The target is translation initiation factor IF-1 from Verrucomicrobiota: MSRPGHIEEDGIVCEVRSECVCVVQLANGHKLWAGISRRDAGKQRLAVGDRVRVEISVYDVSRGRIVMPVRRETSDDI

The starting binder is a nanobody, numbered sequentially along its chain: QVQLQQSGGGLVQAGGSLRLSCAASGRISSILLVGWFRQAPGKEREFVGGIFWGSGSTTYADSVRGRFTISRDDAKATVYLQMNSLKPEDTAVYYCATVLFGSTSNYNPAGYIWGQGTQVTVSS

Backbone model:
Amino acid sequence: MSRPGHIEEDGIVCEVRSECVCVVQLANGHKLWAGISRRDAGKQRLAVGDRVRVEISVYDVSRGRIVMPVRRETSDDI
Amino acid sequence: QVQLQQSGGGLVQAGGSLRLSCAASGRISSILLVGWFRQAPGKEREFVGGIFWGSGSTTYADSVRGRFTISRDDAKATVYLQMNSLKPEDTAVYYCATVLFGSTSNYNPAGYIWGQGTQVTVSS
């Protein structure tokens, strides 16, 4: 459940810019900067192709926060 | 460009229902999301709920969750706000607003385009 004034969307990491910043593309083609805390980045690094959920403020859709790191895979197995 | 035309609203007694409409025209293929906001006299504009155009995912402010529902009609490019179990504190001017994405500036989207606003008054 997202915070008020935020929308959570599924997306795919299409670029990795640093350990804490990536570009995520949503199903409709929209790309945005997505961030993860340094603490969370230490738990799981982001990679191109990762499926992520991004929390996006309705006040600024150019940026989002990765809700939590997800497994580096394209399926739900394992 | 996208233009938003709002309709609906009005006066209703507490416990009643209203449906607001927000019709988009123009380059509707560029719509990223549509949000509903409201502003009561003397208060800041607050988010009510929104719908992401691609996925249809919705989110709501805690104050309206379970009472308000956002839906859309893709053929009419229209977003609806169904407001049930209305309370006097829901009285406000309601705005729909949209954000577009651009093919060349995906990381720096244009600001919101706002509808004209519609008054909702809930009497006790």

The site combines target strand residues, including I7, E9, H30, K31 and W33, with loops at R3 to G5 and V58 to S62. The binder's CDR2 lies against target I7 and E9, CDR1 against H30 and V61, and CDR3 along H30 to W33, while its framework meets V58 and Y59. All structures and affinities here are predictions, with no experimental data behind them.

The first round makes I51A/S105P in the binder. I51 in CDR2 only grazes target I7, and S105 in CDR3 has no steady partner. The binder is predicted to gain affinity, and this becomes the working design. A51 still grazes I7, but P105 packs against target V23, K31 and W33 and makes a backbone hydrogen bond to W33. Proline plausibly stiffens the loop while offering a nonpolar ring, though this round cannot separate the mutations.

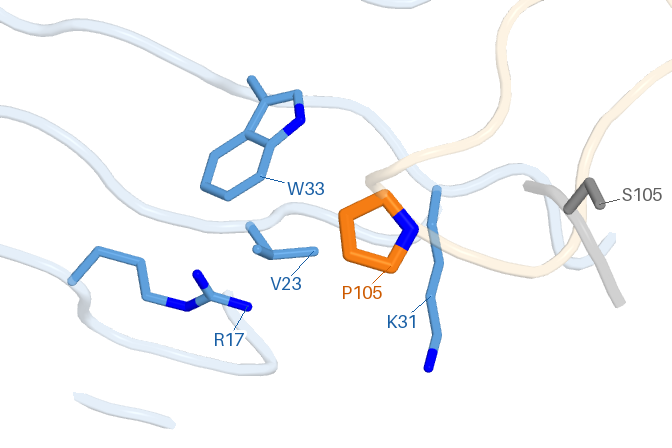
S105P near target V23, K31 and W33, with the old binder laid onto the new pose, the old side chain gray, the new one orange and target residues blue. Throughout, dashed lines are the polar contacts of just the one model drawn; a bond that most other predictions lack is treated as absent in the text.

A51Y/T59I/P105M changes those same positions along with CDR2's T59, which packs on target G5, H6 and I7 and hydrogen-bonds to the backbone of R3, G5 and H6. Binding is likely to be far poorer. No reliable pose emerges, so blame is hard to assign, although isoleucine lacks threonine's hydrogen-bonding hydroxyl.

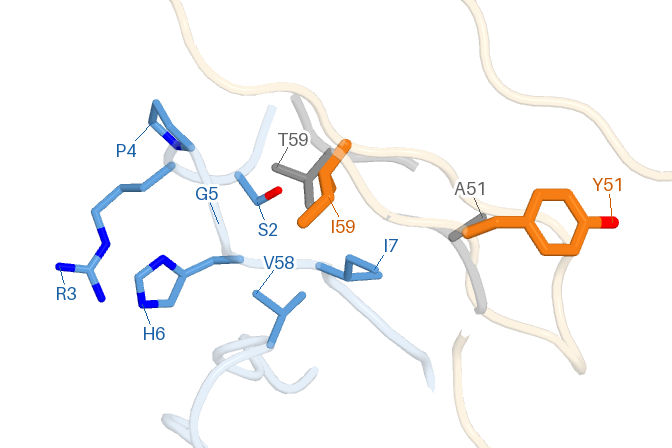
T59I and A51Y near target R3 to I7, with the variant laid onto the earlier pose.

L32W enlarges a CDR1 leucine resting against target H30 and V61. The calculations indicate that it disfavors complex formation. The variant cannot be placed with confidence; the indole may be too bulky here.

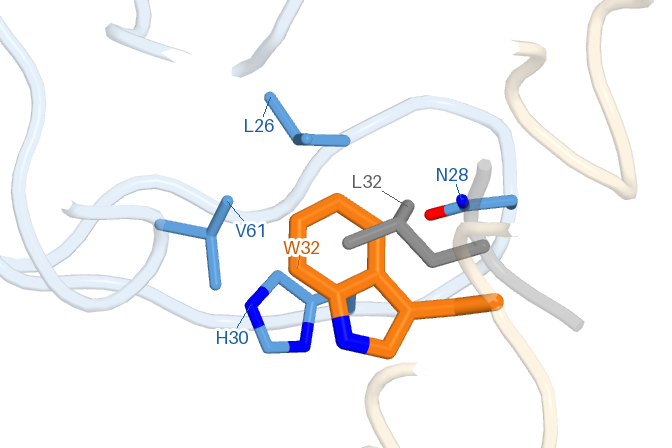
L32W near target L26, N28, H30 and V61.

F101I replaces a CDR3 ring lying on target G29 and H30. The model shows a gain in affinity, and the mutation joins the working design. I101 packs against target N28 and H30, while binder Y107 lets go of H30. A compact branched side chain seems to suit this turn better than a ring.

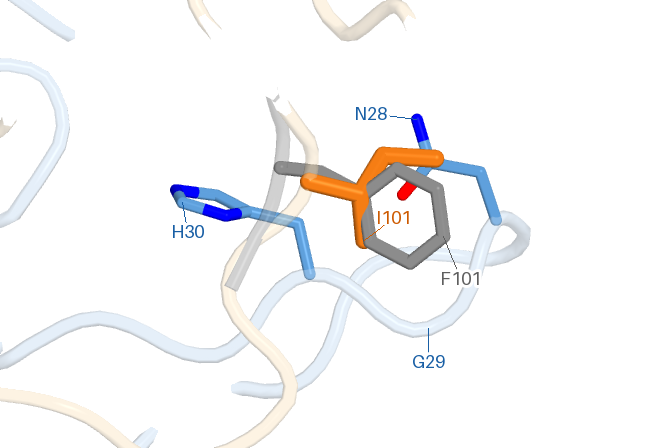
F101I beside target N28, G29 and H30.

L33I/I101Y alters that isoleucine along with CDR1's L33, which brushes target V61. Binding is expected to be much poorer, and the pose is unresolved. An aromatic at 101 being unwelcome would fit the previous round, but L33I may contribute.

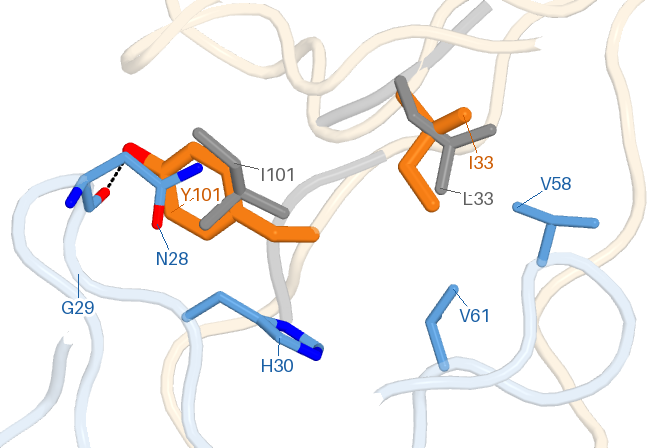
I101Y and L33I near target N28 to H30, V58 and V61.

Next is S57G/G102R/N108L. S57 in CDR2 hydrogen-bonds to target E9; in CDR3, G102 bonds through its backbone to target H30 and K31, and N108 skims D60 and S62. The set is computed to be roughly neutral and is not kept. G57 loses the E9 bond, R102 keeps the backbone bonds and adds packing on H30, and L108 stays peripheral. Gains and losses may cancel.

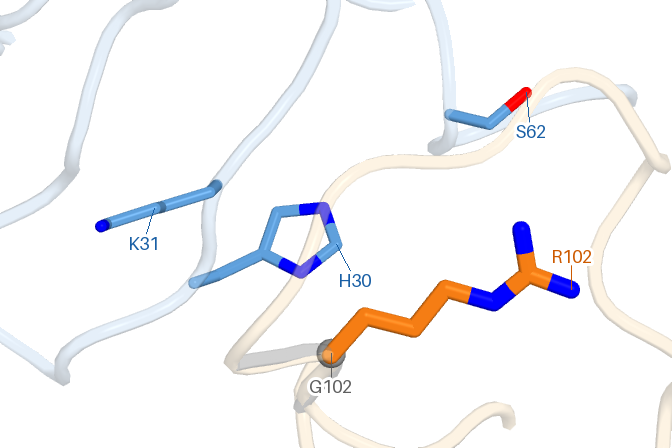
G102R beside target H30, K31 and S62.

S103T/N108D/P109G changes CDR3 residues with little hold: S103 grazes target G29 and K31, N108 grazes D60 and S62, and P109 has no steady contact. Predicted affinity falls. T103 only brushes K31, and the others find no lasting partner. The contacts explain little, though a looser loop or repulsion from target D60 is conceivable.

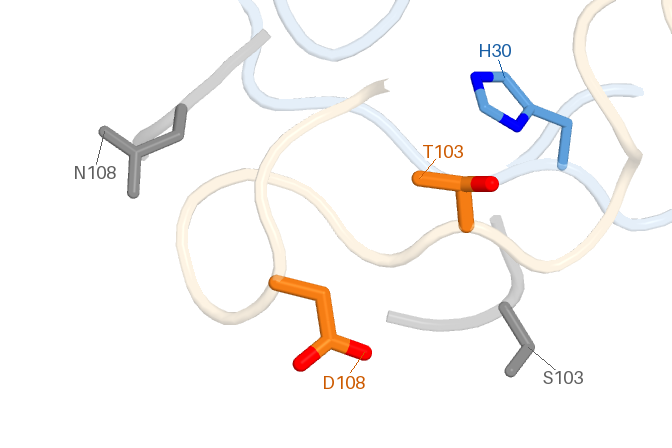
S103T and N108D near target H30, with the old binder laid onto the new pose.

S55L replaces another CDR2 serine that hydrogen-bonds to target E9. Binding is likely to be poorer. L55 merely packs on E9, and despite new contacts from binder L33 and S57, T59 loses its bond to target R3. The carboxylate probably prefers a hydroxyl to a hydrocarbon neighbor.

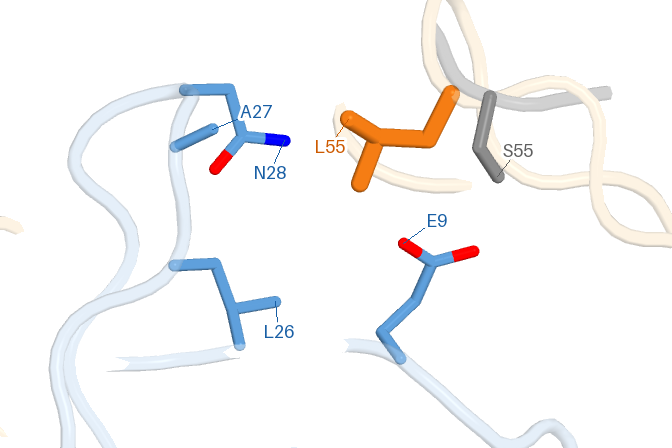
S55L beside target E9, L26, A27 and N28.

S55R/T59M/P105Q changes the serine on target E9, the threonine on R3 to I7, and the proline on V23 and K31 to W33. The calculations strongly disfavor the complex and yield no trustworthy pose. Arginine could in principle pair with E9, but longer side chains at all these close contacts may be too much.

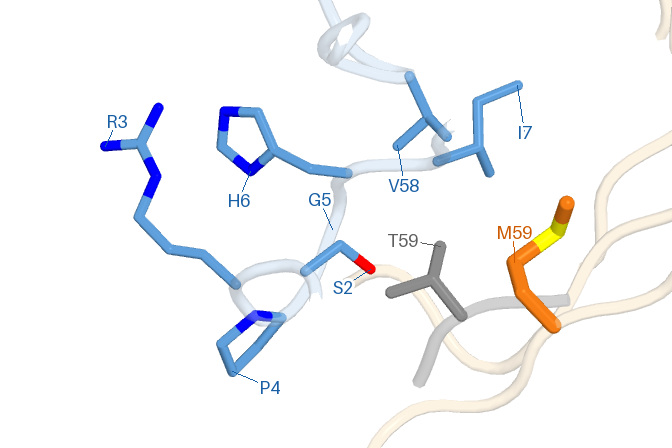
T59M beside target S2 to I7 and V58.

L33N/F52W pairs a change at L33, barely in reach of target V61, with one at CDR2's F52, which covers target I7, E9 and I56. A large loss of affinity is predicted, with no dependable pose. Tryptophan may crowd that patch, or asparagine may unsettle CDR1.

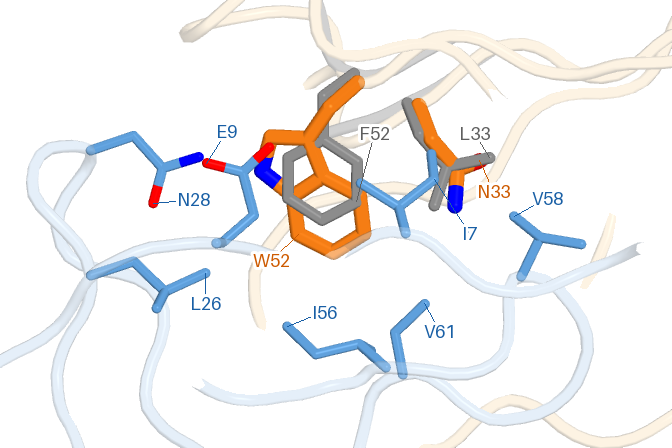
F52W and L33N near target I7, E9, I56 and V61.

T59Q changes only the threonine bonded to the backbone of target R3, G5 and H6. Binding is expected to weaken. Q59 reaches target S2 and still packs on H6, but those backbone bonds vanish, as does binder D62's contact with target P4. Polarity alone seems insufficient; threonine's short reach probably matters.

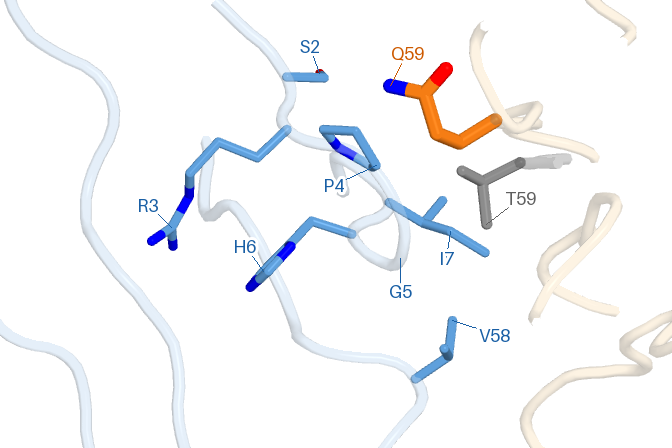
T59Q beside target S2 to I7.

G102D/S103P/N106S reworks CDR3, where G102 bonds to target H30 and K31, S103 grazes G29 and K31, and N106 grazes W33 and S62. The calculations favor complex formation, and all three enter the working design. D102 keeps the backbone bonds, P103 remains a light contact, and S106 adds a backbone hydrogen bond to W33, although binder T59 releases target R3. The loop may be better organized, but no single mutation can take the credit.

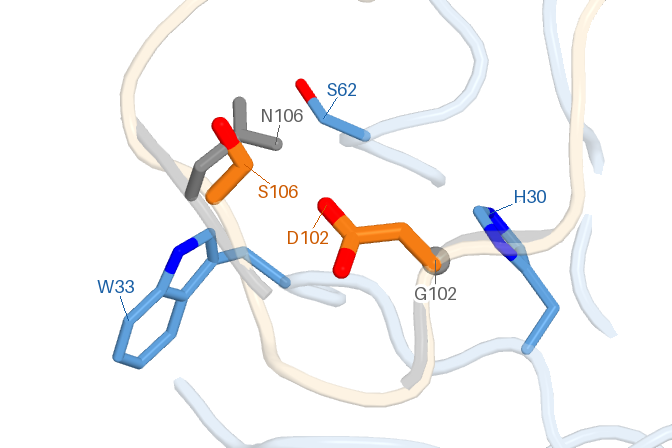
G102D and N106S near target H30, W33 and S62.

L32V/S106N/Y107R changes the leucine on target H30 and V61, the serine bonded to target W33, and CDR3's Y107, which packs on W33. Modelled affinity drops sharply. V32 retains its partners, but N106 loses the bond and R107 has no steady contact. Losing hold of W33 is a plausible cause, though valine may also cost something.

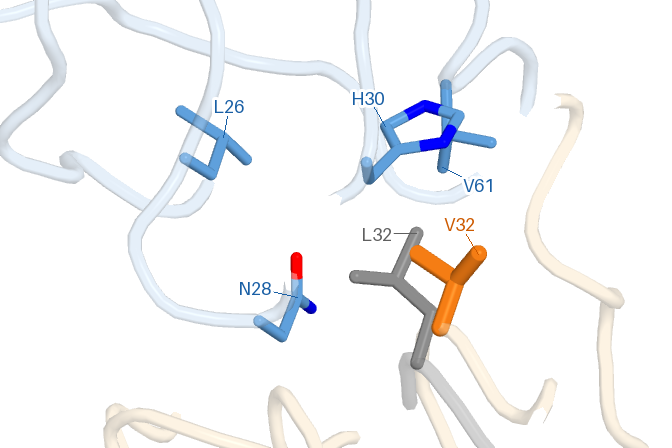
L32V near target L26, N28, H30 and V61.

L32I swaps the leucine on target H30 and V61 for its isomer. Binding is likely to be far poorer. I32 keeps H30 but loses V61. With tryptophan and valine also appearing in disfavored designs, this spot seems to need leucine's particular shape as well as its hydrophobicity.

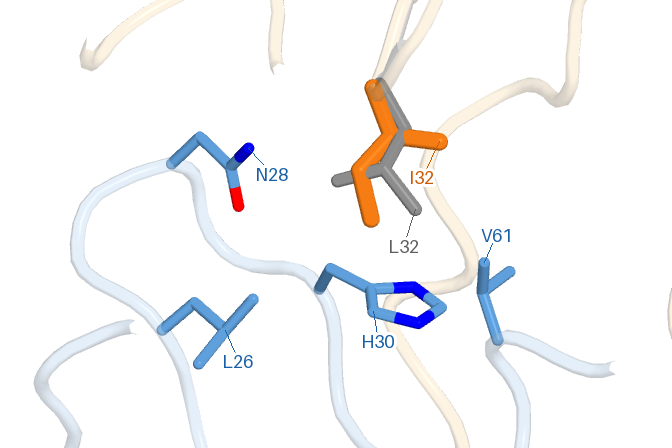
L32I near target L26, N28, H30 and V61.

Y112D replaces a CDR3 tyrosine that packs on target V58 and hydrogen-bonds to its backbone. The computed complex is less favorable. D112 makes no steady contact, and binder P109 comes away from target D60. Aspartate is presumably too short and too polar to cover the valine.

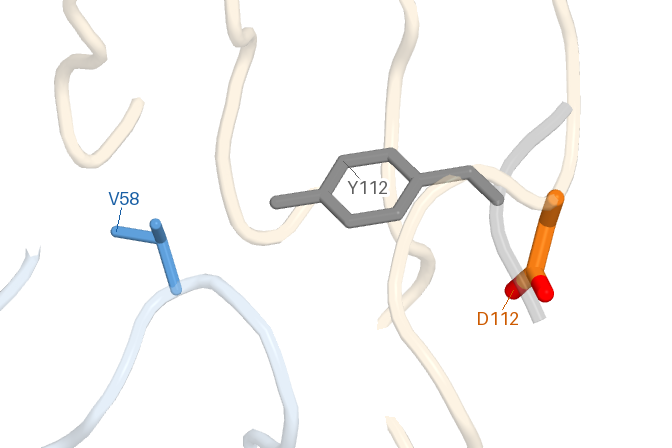
Y112D beside target V58.

I101L/D102G changes the isoleucine on target N28 and H30 and the aspartate bonded to H30 and K31. A large affinity loss is predicted. L101 keeps only H30, G102 disengages, and binder V99, S106 and Y107 lose their holds on target V61 and W33. Glycine made those backbone bonds earlier, so it may be troublesome only beside L101 or the reworked loop.

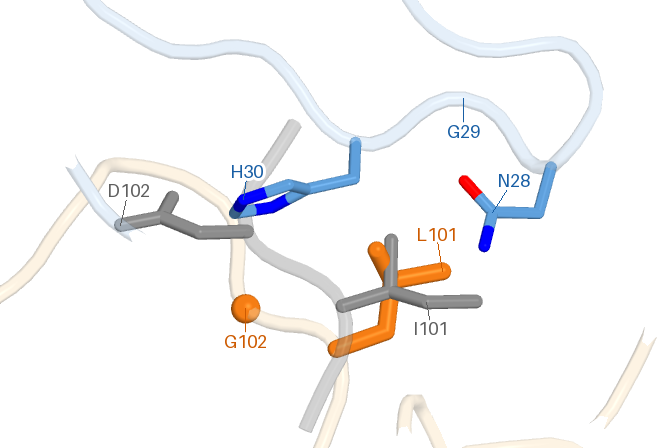
I101L and D102G near target N28, G29 and H30.

A51I restores the original residue where alanine just brushes target I7. Predicted binding is comparable, and the working design keeps alanine. I51 makes no steady contact, which suggests that S105P supplied the first round's gain.

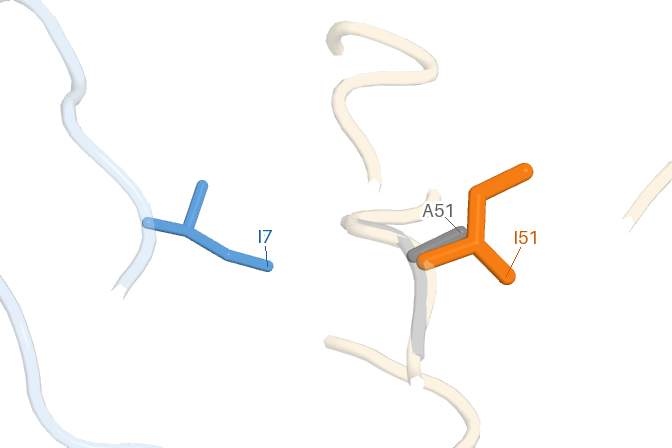
A51I near target I7.

The best design overall carries I51A/F101I/G102D/S103P/S105P/N106S and is predicted to bind far better than the start, with moderate confidence in its interface: QVQLQQSGGGLVQAGGSLRLSCAASGRISSILLVGWFRQAPGKEREFVGGAFWGSGSTTYADSVRGRFTISRDDAKATVYLQMNSLKPEDTAVYYCATVLIDPTPSYNPAGYIWGQGTQVTVSS

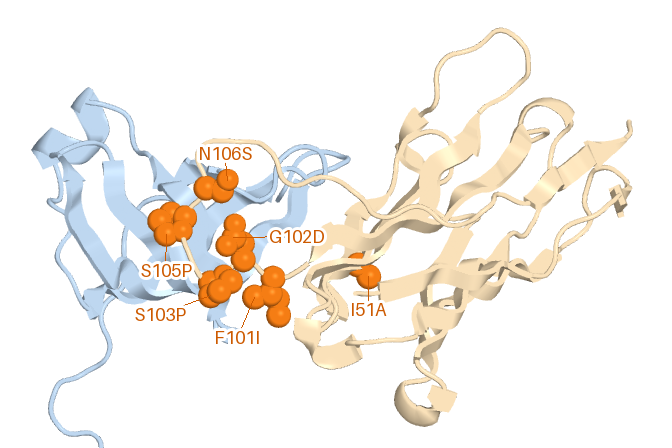
The final complex, with the target pale blue, the binder pale orange and side chains that differ from the start as orange spheres.

For this target, the predictions favor a CDR3 fitted closely along N28 to W33. That means isoleucine at binder 101, backbone hydrogen bonds from 102 to target H30 and K31, and P105, S106 and Y107 gathered on target W33. D102, P103 and S106 are supported as a set. Elsewhere they favor leucine at binder 32 spanning target H30 and V61, threonine at 59 against the N-terminal backbone, a hydroxyl at 55 for target E9, and tyrosine at 112 over target V58. Binder F52 on the target's I7 patch, F47 on V58 and Y59, and V99 on V61 add nonpolar contacts, though none is tested alone, while position 51 accepts alanine or isoleucine. The changes to avoid are reshaping L32, lengthening T59, putting an aromatic at 101, and trading the serine at 55 for a hydrocarbon or the tyrosine at 112 for a short acid.